Researcher: What is the target, and where does the binder sit on it?

Modeller: The target is the C-terminal domain of a SlmA-like nucleoid occlusion factor from a gammaproteobacterium. SlmA proteins help keep the cell division machinery from assembling over the chromosome. The binder is a nanobody, numbered sequentially along the chain. Both the complexes and their binding effects are computed from models, not measured.

Researcher: These are the sequences we start from.
Target: MTRPRSTTRKFKQIFSKIEFQIKQNLQKYEQQTKKKLALPSASSANLLLAFVEGGIQQFVRSGFTEKPSQRISDQAAFLTRSLLK
Starting nanobody: QVQLQESGGGLVQAGGSLRLSCAASGSTGSIVYAGWYRQAPGKLRELVAAIIITGDTRYADSVKGRFTISRDNAKNTVYLQMNSLKAEDTAVYYCNAIQLSSGRFADYWGQGTQVTVSS

Computed backbone of the complex, before any changes:
């Protein structure tokens, strides 16, 4: 039995869109505040996306019991604060 | 600021069907998780069915084969199709969603809708 390739492609497309949205929001922050991010906006977006994907994967592995909004909220806030200075 | 509004609950005879809807409104960001939970009097709230942004689903053992979760991204709505209803399915059903916005996860709950299965 073979897995459909469309599932893998759909997953990649969804997270690429999330990464792009994060990057745009970070670029707006720099424009509006005149402050530089701790990392370039593309690198910052990739880091936040990787953290988000990890949180979702952990949630799935727990059987949908350890929500990322509850389990990793402080880490997400810390990471975001560190990038925005 | 996402508001979740459940609808479709009510009184139904055993063996019947209901379709619950959960409409999301307000500020946008990606809804990465949506789930239906239920709570009967004197019992803890339990997960009934869940769907993540990739389309993967999970069901409680007690509802497998009878309930189907789905979503319509164009309408920002999540559905729970409940077939072959039993008295044990009587509960308040709550919609839950997790939004991702700017690298942060936010958790939202609806007010709940009563499902009562008679006989």
């Amino acid at each position: 039995m073979t897995r459909p390739r469309s599932t893998t492609r759909k997953f990649k497309q969804i997270f690429s869109k999330i990464e792009f949205q994060i990057k745009q929001n970070l670029q707006k922050y720099e424009q509006q505040t005149k402050k530089k991010l701790a990392l370039p906006s593309a690198s910052s977006a990739n880091l936040l996306l990787a953290f988000v994907e990890g949180g979702i994967q952990q949630f799935v592995r727990s059987g949908f019991t350890e929500k990322p909004s509850q389990r990793i909220s402080d880490q997400a806030a810390f990471l975001t604060r560190s990038l925005l200075k | 600021q996402v508001q979740l509004q459940e609808s479709g609950g009510g009184l139904v005879q055993a063996g019947g069907s209901l379709r619950l809807s959960c409409a999301a409104s307000g500020s946008t960001g990606s809804i990465v998780y949506a789930g239906w939970y239920r709570q009967a009097p004197g019992k803890l709230r339990e997960l009934v069915a869940a769907i993540i942004i990739t389309g993967d689903t999970r069901y409680a053992d007690s509802v497998k084969g009878r309930f189907t979760i789905s979503r319509d991204n164009a309408k920002n709505t999540v559905y729970l199709q409940m077939n072959s209803l039993k008295a044990e399915d009587t509960a308040v059903y709550y919609c839950n969603a997790i939004q991702l916005s700017s690298g942060r996860f936010a958790d939202y709950w609806g007010q709940g809708t009563q499902v009562t299965v008679s006989s």

Modeller: The site is mostly helical. Its greasy surface includes the target's Phe11, Ile14, Phe15, Ile18, Val52, Ile56, Phe59 and Ile72, with Phe64 on a neighboring loop. Lysines, among them Lys17 and Lys67, add positive charge around it. In the starting model, all three binder CDRs touch this surface.

Researcher: The first round makes the replacements Leu100Phe/Ser102Arg in CDR3. What did the old residues do?

Modeller: Leu100 packs against the target's Val52, while Ser102 only grazes Asn25 and Thr80. The pair is favored by the calculation and becomes the best design so far. Phe100 still rests on Val52, and Arg102 finds no lasting partner. Elsewhere, binder Ser30 now hydrogen-bonds to Gln21, the backbone of Gly103 to Thr80, and Phe105 reaches Ala76. A larger aromatic ring at 100 probably suits this greasy surface, though the two replacements are not separated.

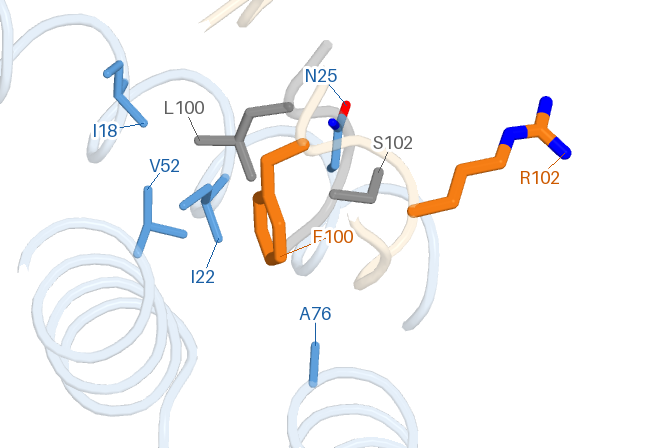
Leu100Phe/Ser102Arg near target residues Ile18, Asn25 and Val52, with old side chains gray, new ones orange and target residues blue. These views use one predicted model apiece and draw its polar contacts as dashes; the description keeps to bonds found in a majority of the models.

Researcher: Next come Val32Ile/Ala50Tyr/Gly103Ile, one replacement in each CDR.

Modeller: In the best design so far, Val32 packs on the target's Ile56, Ala50 on Phe64, and the backbone of Gly103 hydrogen-bonds to Thr80. With the set in place, the modelled interface deteriorates badly, so the best design stays as it was. The model offers no dependable placement, so new contacts cannot be read. Tyr50 may be too bulky beside Phe64, but nothing here isolates it.

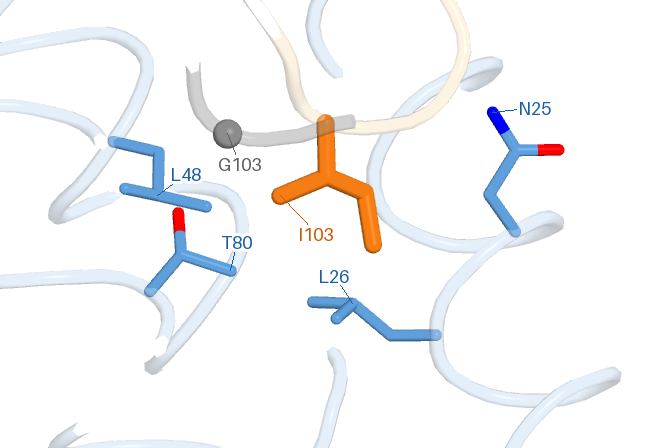
Gly103Ile beside target residues Asn25, Leu26, Leu48 and Thr80.

Researcher: What about Thr54His/Asp56Val in CDR2 with Phe105Val/Asp107Leu in CDR3?

Modeller: Thr54 lies on the target's Phe11 and Phe15, and Asp56 just brushes Phe64. Phe105 fills a patch formed by Val52, Pro68, Ser69, Ile72 and Ala76. Asp107 forms a salt bridge with Lys67 and a hydrogen bond to Ser69. The set is strongly disfavored by the calculation and is dropped. Its binding pose is too uncertain to interpret. One likely factor is that Leu107 has no charge to offer Lys67.

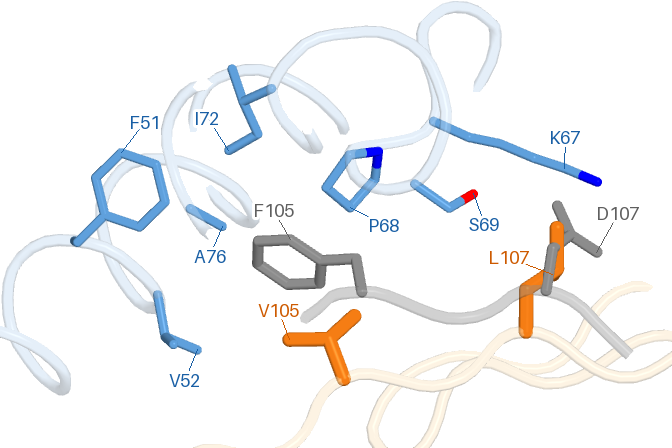
Phe105Val/Asp107Leu, laid onto the earlier design's pose, near target residues Val52, Lys67, Ser69 and Ile72.

Researcher: Take a milder pair, Thr54Ser/Phe105Tyr.

Modeller: The starting contacts are those just described: Thr54 on the target's Phe11 and Phe15, Phe105 in its greasy patch. Predicted affinity is lower, and the best design so far is kept. Ser54 holds Phe15 but loses Phe11, while Tyr105 keeps most of the patch but loses Ala76. The added hydroxyl of Tyr105 may be poorly placed among greasy neighbors, although Ser54 could contribute too.

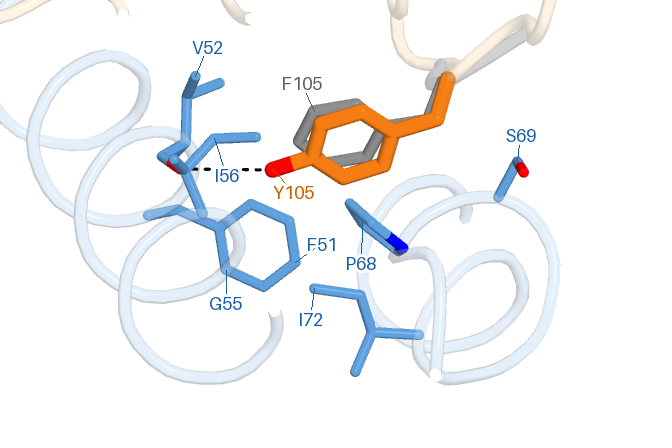
Phe105Tyr near target residues Val52, Ile56, Pro68 and Ile72.

Researcher: Now a wider set: Ile52Thr/Arg58Tyr in CDR2 and Ile98Leu/Asp107Asn in CDR3.

Modeller: Ile52 packs on the target's Val60 and Phe64. Arg58 lies over Gly63 and Phe64 and hydrogen-bonds to the backbone of Gly63. Ile98 covers part of Lys67, which Asp107 also pairs with. Predicted affinity is much lower, so none of these replacements is carried forward. Without a trustworthy pose, the damage cannot be assigned. Asn107 is neutral, so losing the charge pairing with Lys67 is a plausible part of it.

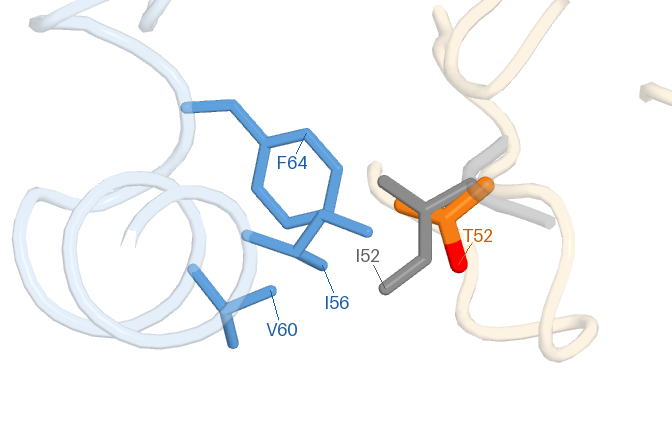
Ile52Thr, laid onto the earlier design's pose, near target residues Ile56, Val60 and Phe64.

Researcher: And Gly29Asp/Asn96Leu/Gly103Lys/Phe105Asp?

Modeller: Gly29 scarcely meets the target's Gln21, Asn96 hydrogen-bonds to Lys67, and Gly103 uses its backbone to bond Thr80. Phe105 sits in the patch around Val52 and Ile72. The calculation disfavors this set by a wide margin, and the best design so far stands. The binder's position is no longer predicted with confidence. A charged Asp105 is probably a poor substitute for an aromatic ring on that greasy patch, but the other replacements remain possible contributors.

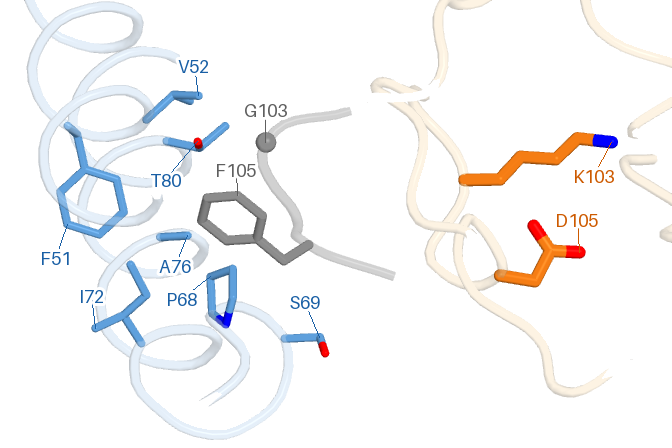
Phe105Asp/Gly103Lys, laid onto the earlier design's pose, near target residues Val52, Ile72 and Thr80.

Researcher: The next round is Arg58Asn/Asp107Glu. The second replacement at least keeps its charge.

Modeller: It does. Before the change, Arg58 packs on the target's Gly63 and Phe64 and bonds the Gly63 backbone, while Asp107 pairs with Lys67 and Ser69. Even so, the modelled interface deteriorates sharply, and both old residues stay. No reliable new contacts emerge. Asn58 is shorter than arginine and may cover less of Phe64; the longer Glu107 could also matter, and the pair leaves this open.

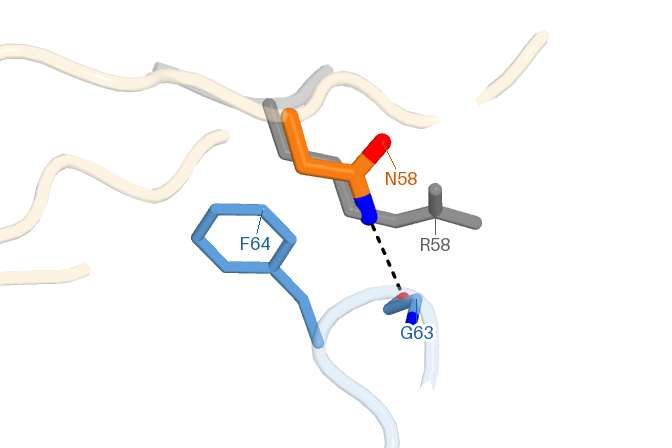
Arg58Asn near target residues Gly63 and Phe64.

Researcher: What do Ile98Ala/Phe100Leu do within CDR3?

Modeller: Ile98 packs along the target's Lys67, and Phe100 on Val52. The pair is heavily disfavored by the calculation, so the best design so far is unchanged. Again the model does not settle on a pose. Both replacements shrink a greasy side chain, so lost hydrophobic surface is a reasonable suspicion, with no way to divide the blame.

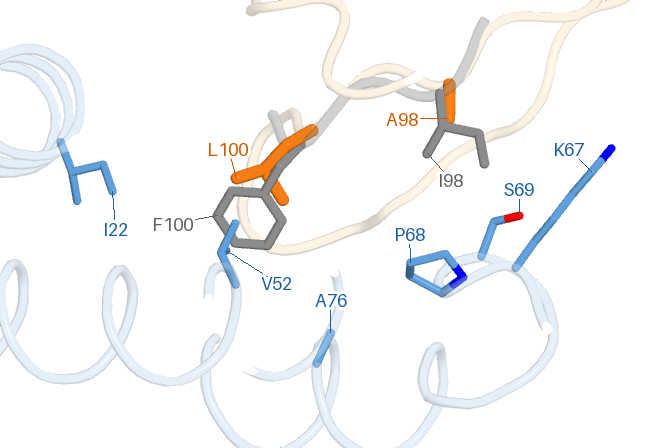
Phe100Leu/Ile98Ala near target residues Ile22, Val52, Lys67 and Pro68.

Researcher: Then Ile98Ala again, this time with Ser30Gly.

Modeller: Ser30 hydrogen-bonds to the target's Gln21, and Ile98 packs on Lys67. Predicted affinity is lower here as well, and neither replacement is kept. Gly30 merely skims Gln21, and Ala98 has no steady contact. Alanine is probably too small to cover Lys67 as isoleucine does, while the weakened link to Gln21 may add to the loss.

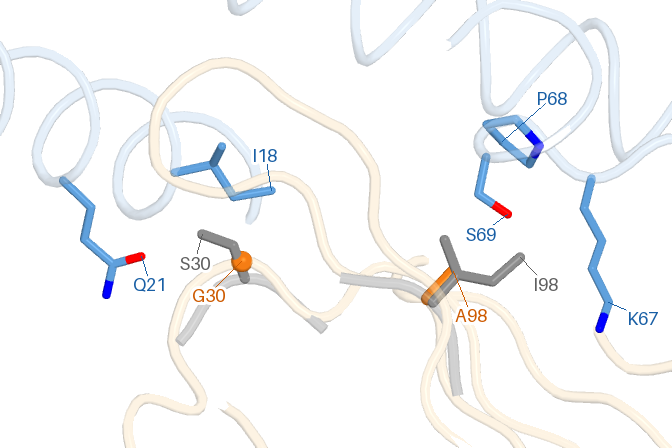
Ile98Ala/Ser30Gly near target residues Ile18, Gln21, Lys67 and Pro68.

Researcher: Consider Tyr33Phe/Phe100Ile/Phe105Tyr.

Modeller: Tyr33 packs on the target's Phe59 and Phe64, Phe100 on Val52, and Phe105 across the patch from Val52 to Ala76. This round is disfavored by the calculation, leaving the best design so far in place. Phe33 keeps its contacts, and Ile100 adds Ile18. Tyr105 gains a hydrogen bond to the backbone of Val52 and touches Ile56, but loses Ala76. The backbone bond from Gly103 to Thr80 also disappears. These mixed changes don't clearly explain the result.

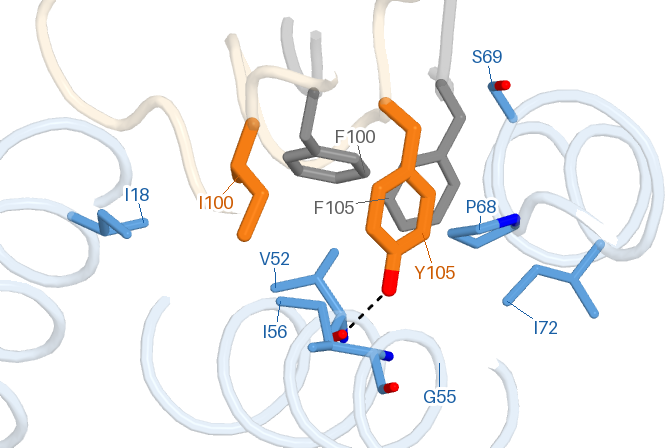
Phe105Tyr/Phe100Ile near target residues Ile18, Val52, Ile56 and Ile72.

Researcher: How about larger side chains: Gly29His/Val32Phe/Asn96Gln/Gly103Trp?

Modeller: The old residues make a slight touch on the target's Gln21 (Gly29), packing on Ile56 (Val32), a hydrogen bond to Lys67 (Asn96) and a backbone bond to Thr80 (Gly103). The modelled interface deteriorates, and the set is not adopted. Yet Phe32 now spans Ile18, Val52 and Ile56, while Trp103 covers Asn25, Leu26, Leu48, Thr80 and Leu84 and keeps the backbone bond. Ile98 also gains Phe59. Against that, His29 has no steady contact, Gln96 packs on Lys67 without the hydrogen bond, Ser30 loses its bond to Gln21, and Phe105 loses Ala76. Lost polar contacts may outweigh the added packing.

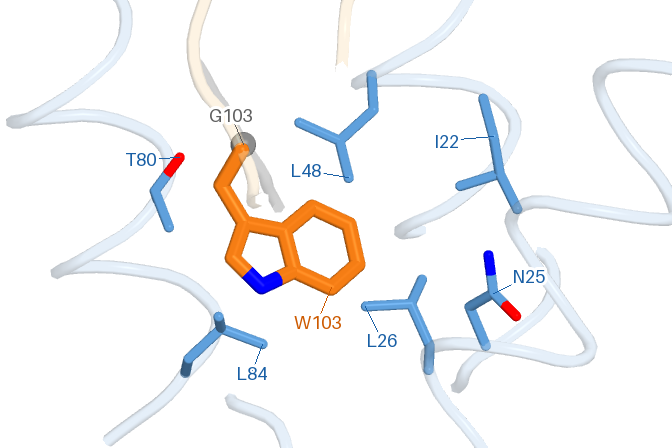
Gly103Trp near target residues Asn25, Leu26, Leu48, Thr80 and Leu84.

Researcher: Some of the same positions return with acids: Gly29Asp/Asn96Glu/Gly103Asp.

Modeller: The old contacts are the same: Gly29 near the target's Gln21, Asn96 bonded to Lys67, Gly103 bonded through its backbone to Thr80. Now predicted affinity is higher, and this becomes the best design so far. Asp29 packs on Gln21, Glu96 forms a salt bridge with Lys67, and Asp103 packs on Thr80 with a backbone-to-backbone bond to Ala77. Arg102 also reaches the target's Tyr29, and the backbone of Phe105 bonds Ser73, though Phe105 loses Ala76. Negative charge facing Lys67 is a likely help, but the set gives no single replacement the credit.

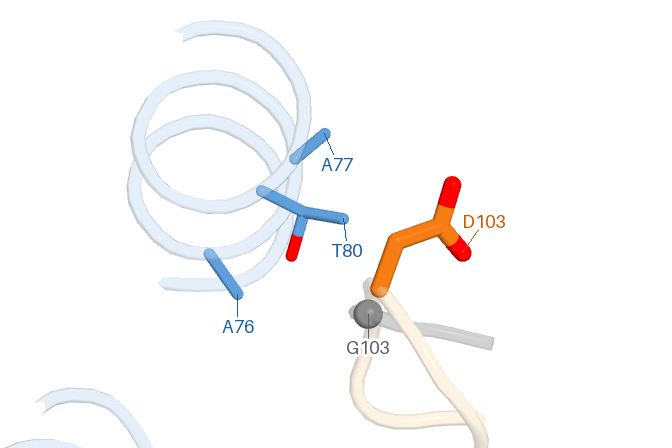
Gly103Asp near target residues Ala76, Ala77 and Thr80.

Researcher: In CDR2, try Ile53Tyr/Thr54Ser.

Modeller: Ile53 packs on the target's Ile14 and Ile18, and Thr54 on Phe11 and Phe15. The modelled interface improves, so both replacements are carried forward. Tyr53 packs on Phe15, Ile18, Glu53 and Ile56 and hydrogen-bonds to Gln57; Ser54 keeps only Phe11. Asp29 gains a bond to Asn25 and Leu47 meets Phe64, while Ile52 trades Phe64 for Ile56. Arg58 gives up its contacts with Gly63 but stays on Phe64. Tyrosine's mix of aromatic ring and polar hydroxyl probably suits this mixed surface.

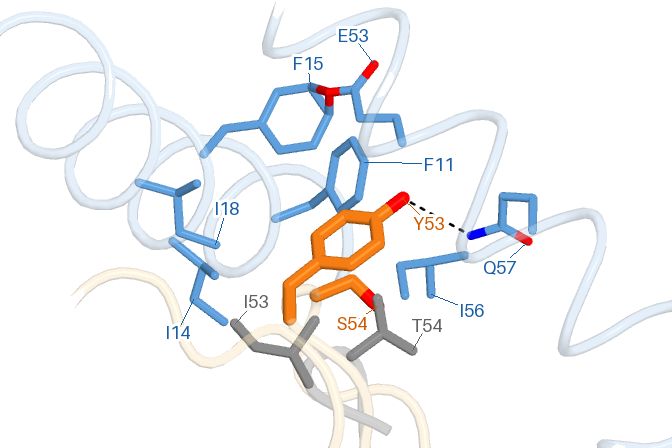
Ile53Tyr/Thr54Ser near target residues Phe11, Phe15, Ile18, Ile56 and Gln57.

Researcher: Ser30Gly comes back, now with Arg58Lys.

Modeller: In this best design so far, the backbone of Ser30 bonds the target's Gln21, and Arg58 packs on Phe64. The pair is disfavored by the calculation and set aside. Gly30 has no steady contact, although Lys58 still packs on Phe64. Asp29 loses its bond to Asn25, and Asp103 loses one to the target's Tyr29. The loss of polar contacts is a plausible reason, without showing which replacement causes it.

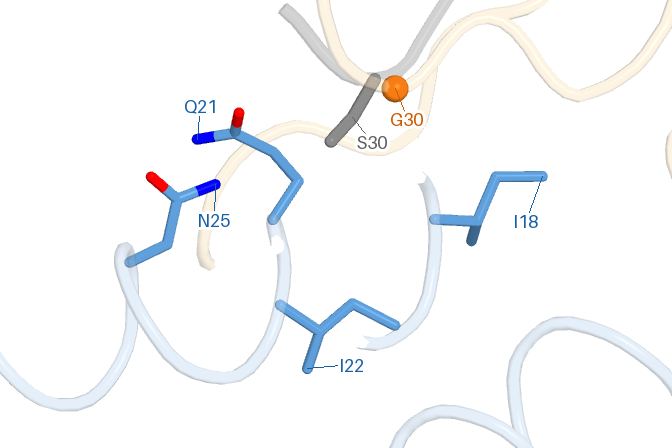
Ser30Gly near target residues Ile18, Gln21, Ile22 and Asn25.

Researcher: What about Ala50Phe/Ser54Tyr/Arg58Glu/Ile98Trp?

Modeller: Ala50 and Arg58 pack on the target's Phe64, Ser54 on Phe11, and Ile98 on Phe59 and Pro68. Predicted affinity falls steeply, and the set is rejected. On paper it gains much: Phe50 spreads over Phe59, Val60 and Phe64, Tyr54 adds a hydrogen bond to Gln57, and Trp98 adds Ile56. Glu58 stays on Phe64. Tyr53 also meets Ile14, Phe100 meets Ile22, and the backbone of Arg102 bonds Thr80. Meanwhile Asp29 loses Asn25, Tyr33 loses Phe64 and Ile52 loses Val60. The contact changes alone don't account for so large a drop; crowding from the bulky residues is only a possibility.

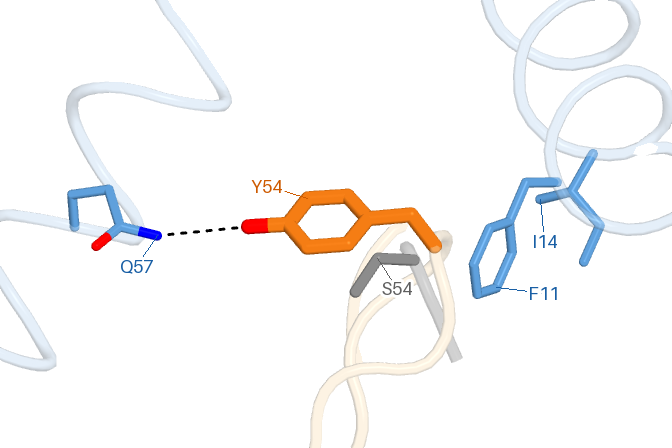
Ser54Tyr near target residues Phe11, Ile14 and Gln57.

Researcher: Another set of four: Ser30Gly/Val32Tyr/Asp56Leu/Ile98Leu.

Modeller: Ser30 bonds the target's Gln21 through its backbone, Val32 packs on Ile18, Val52 and Ile56, Asp56 has no steady contact, and Ile98 rests on Phe59 and Pro68. The set is favored by the calculation and becomes the best design so far. The binder shifts on the surface. Tyr32 now packs on Ile56, Phe59 and Pro68, and Leu98 on Phe59 and Lys67, while Gly30 and Leu56 make only glancing contacts. Asp29 exchanges Gln21 and Asn25 for a salt bridge with Lys17. Ile52 regains Phe64 as Leu47 leaves it. The new charge pairing may help, but the shift blurs individual contributions.

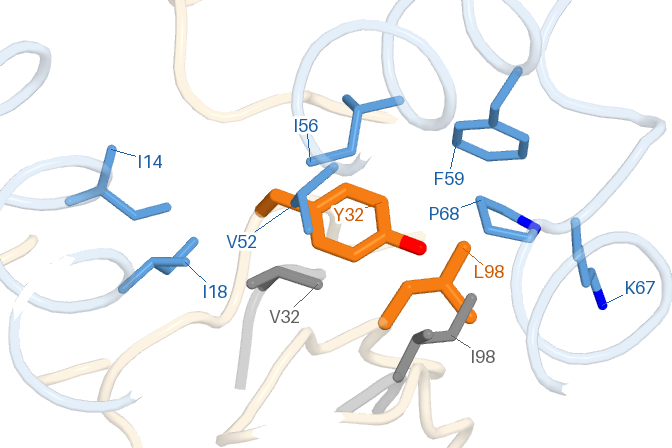
Val32Tyr/Ile98Leu near target residues Ile56, Phe59, Lys67 and Pro68.

Researcher: From there, Arg58Lys/Ser101Leu/Ala106Tyr?

Modeller: Arg58 again bonds the backbone of the target's Gly63 and packs on Gly63 and Phe64. Ser101 hydrogen-bonds to Gln21, and Ala106 lightly touches Ser69. Predicted affinity is lower, and the old residues remain. Lys58 keeps only Phe64, Leu101 just grazes Gln21 and Asn25, and Tyr106 does no more than Ala106 did. The pose moves, Phe100 leaves Ile18, and Asp103 gains a backbone-to-backbone bond with Ala77. Leu101's side chain cannot hydrogen-bond to Gln21, which may be part of the cost.

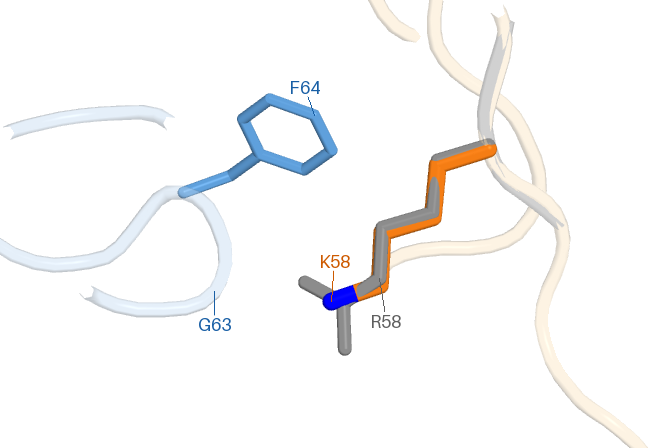
Arg58Lys near target residues Gly63 and Phe64, with the old binder laid onto the new pose.

Researcher: And Tyr53Phe/Leu98Ile?

Modeller: Tyr53 packs on the target's Phe11, Ile14, Phe15 and Ile56, and Leu98 on Phe59 and Lys67. The calculation strongly disfavors the pair, so it is not carried forward. Phe53 barely meets Ile14, and Ile98 swaps Lys67 for Ile56. The pose shifts: Tyr32 trades Phe59 for Ile18 and Val52, Leu47 meets Phe64, and Asp29 loses Lys17 altogether. Losing that salt bridge and most of the packing at 53 plausibly explains the drop, though not which replacement sets it off.

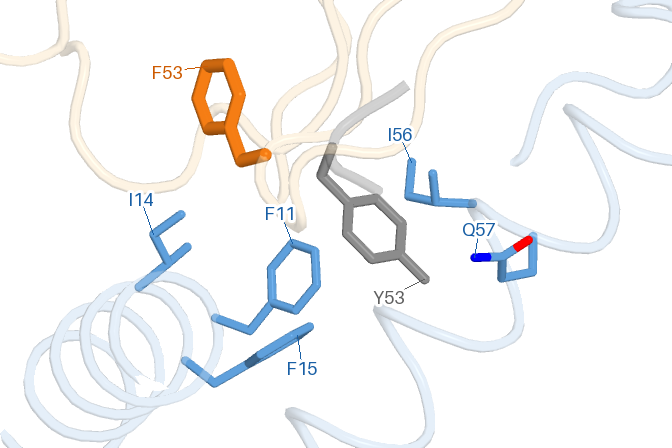
Tyr53Phe near target residues Phe11, Ile14, Phe15, Ile56 and Gln57.

Researcher: Which design stands at the end?

Modeller: The one that took on Ser30Gly/Val32Tyr/Asp56Leu/Ile98Leu, on top of the earlier gains. Its predicted affinity is far higher than the starting design's, and its modelled interface is confident.
Final nanobody: QVQLQESGGGLVQAGGSLRLSCAASGSTDGIYYAGWYRQAPGKLRELVAAIIYSGLTRYADSVKGRFTISRDNAKNTVYLQMNSLKAEDTAVYYCEALQFSRDRFADYWGQGTQVTVSS

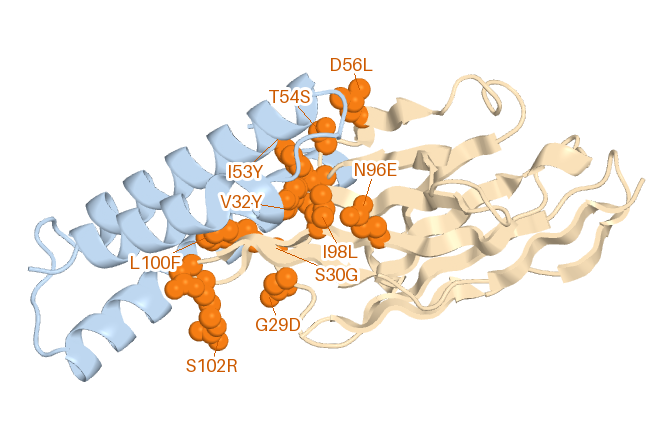
The whole final complex, with the target pale blue, the binder pale orange and the side chains that differ from the start shown as orange spheres.

Researcher: So what does this target want from a binder?

Modeller: The predictions favor greasy, often aromatic side chains over the helices, with acids facing the lysines. Most replacements came in groups, so these are leanings rather than proofs.

In CDR3, keep Phe105 on the patch of Val52, Pro68, Ser69 and Ile72: valine, tyrosine and aspartate there all appeared in disfavored sets. Phe100 is the favored choice near Val52, with leucine and isoleucine faring worse in company. Keep Asp107 for Lys67; leucine, asparagine and even glutamate came with losses. Glu96 adds a second acid facing that lysine.

In CDR2, Tyr53 suits the surface around Phe11, Phe15 and Ile56. Arg58 serves Gly63 and Phe64, and no set that replaced it was favored. Position 50 seems best left small, since tyrosine and phenylalanine both came with large losses.

In CDR1, Tyr32 lies on Ile56, Phe59 and Pro68, while Asp29 can pair with Lys17.

Some positions depend on their surroundings. Gly30, Ser54, Asp29 and Leu98 each appeared in both favored and disfavored sets. At 98, alanine looks too small, and tryptophan fared no better.

Avoid putting charge on the greasy patch, removing the acid that faces Lys67, or assuming that more contact means stronger predicted binding. One loose end is Arg102, which packs on Asn25 but sits close to the like-charged Lys28.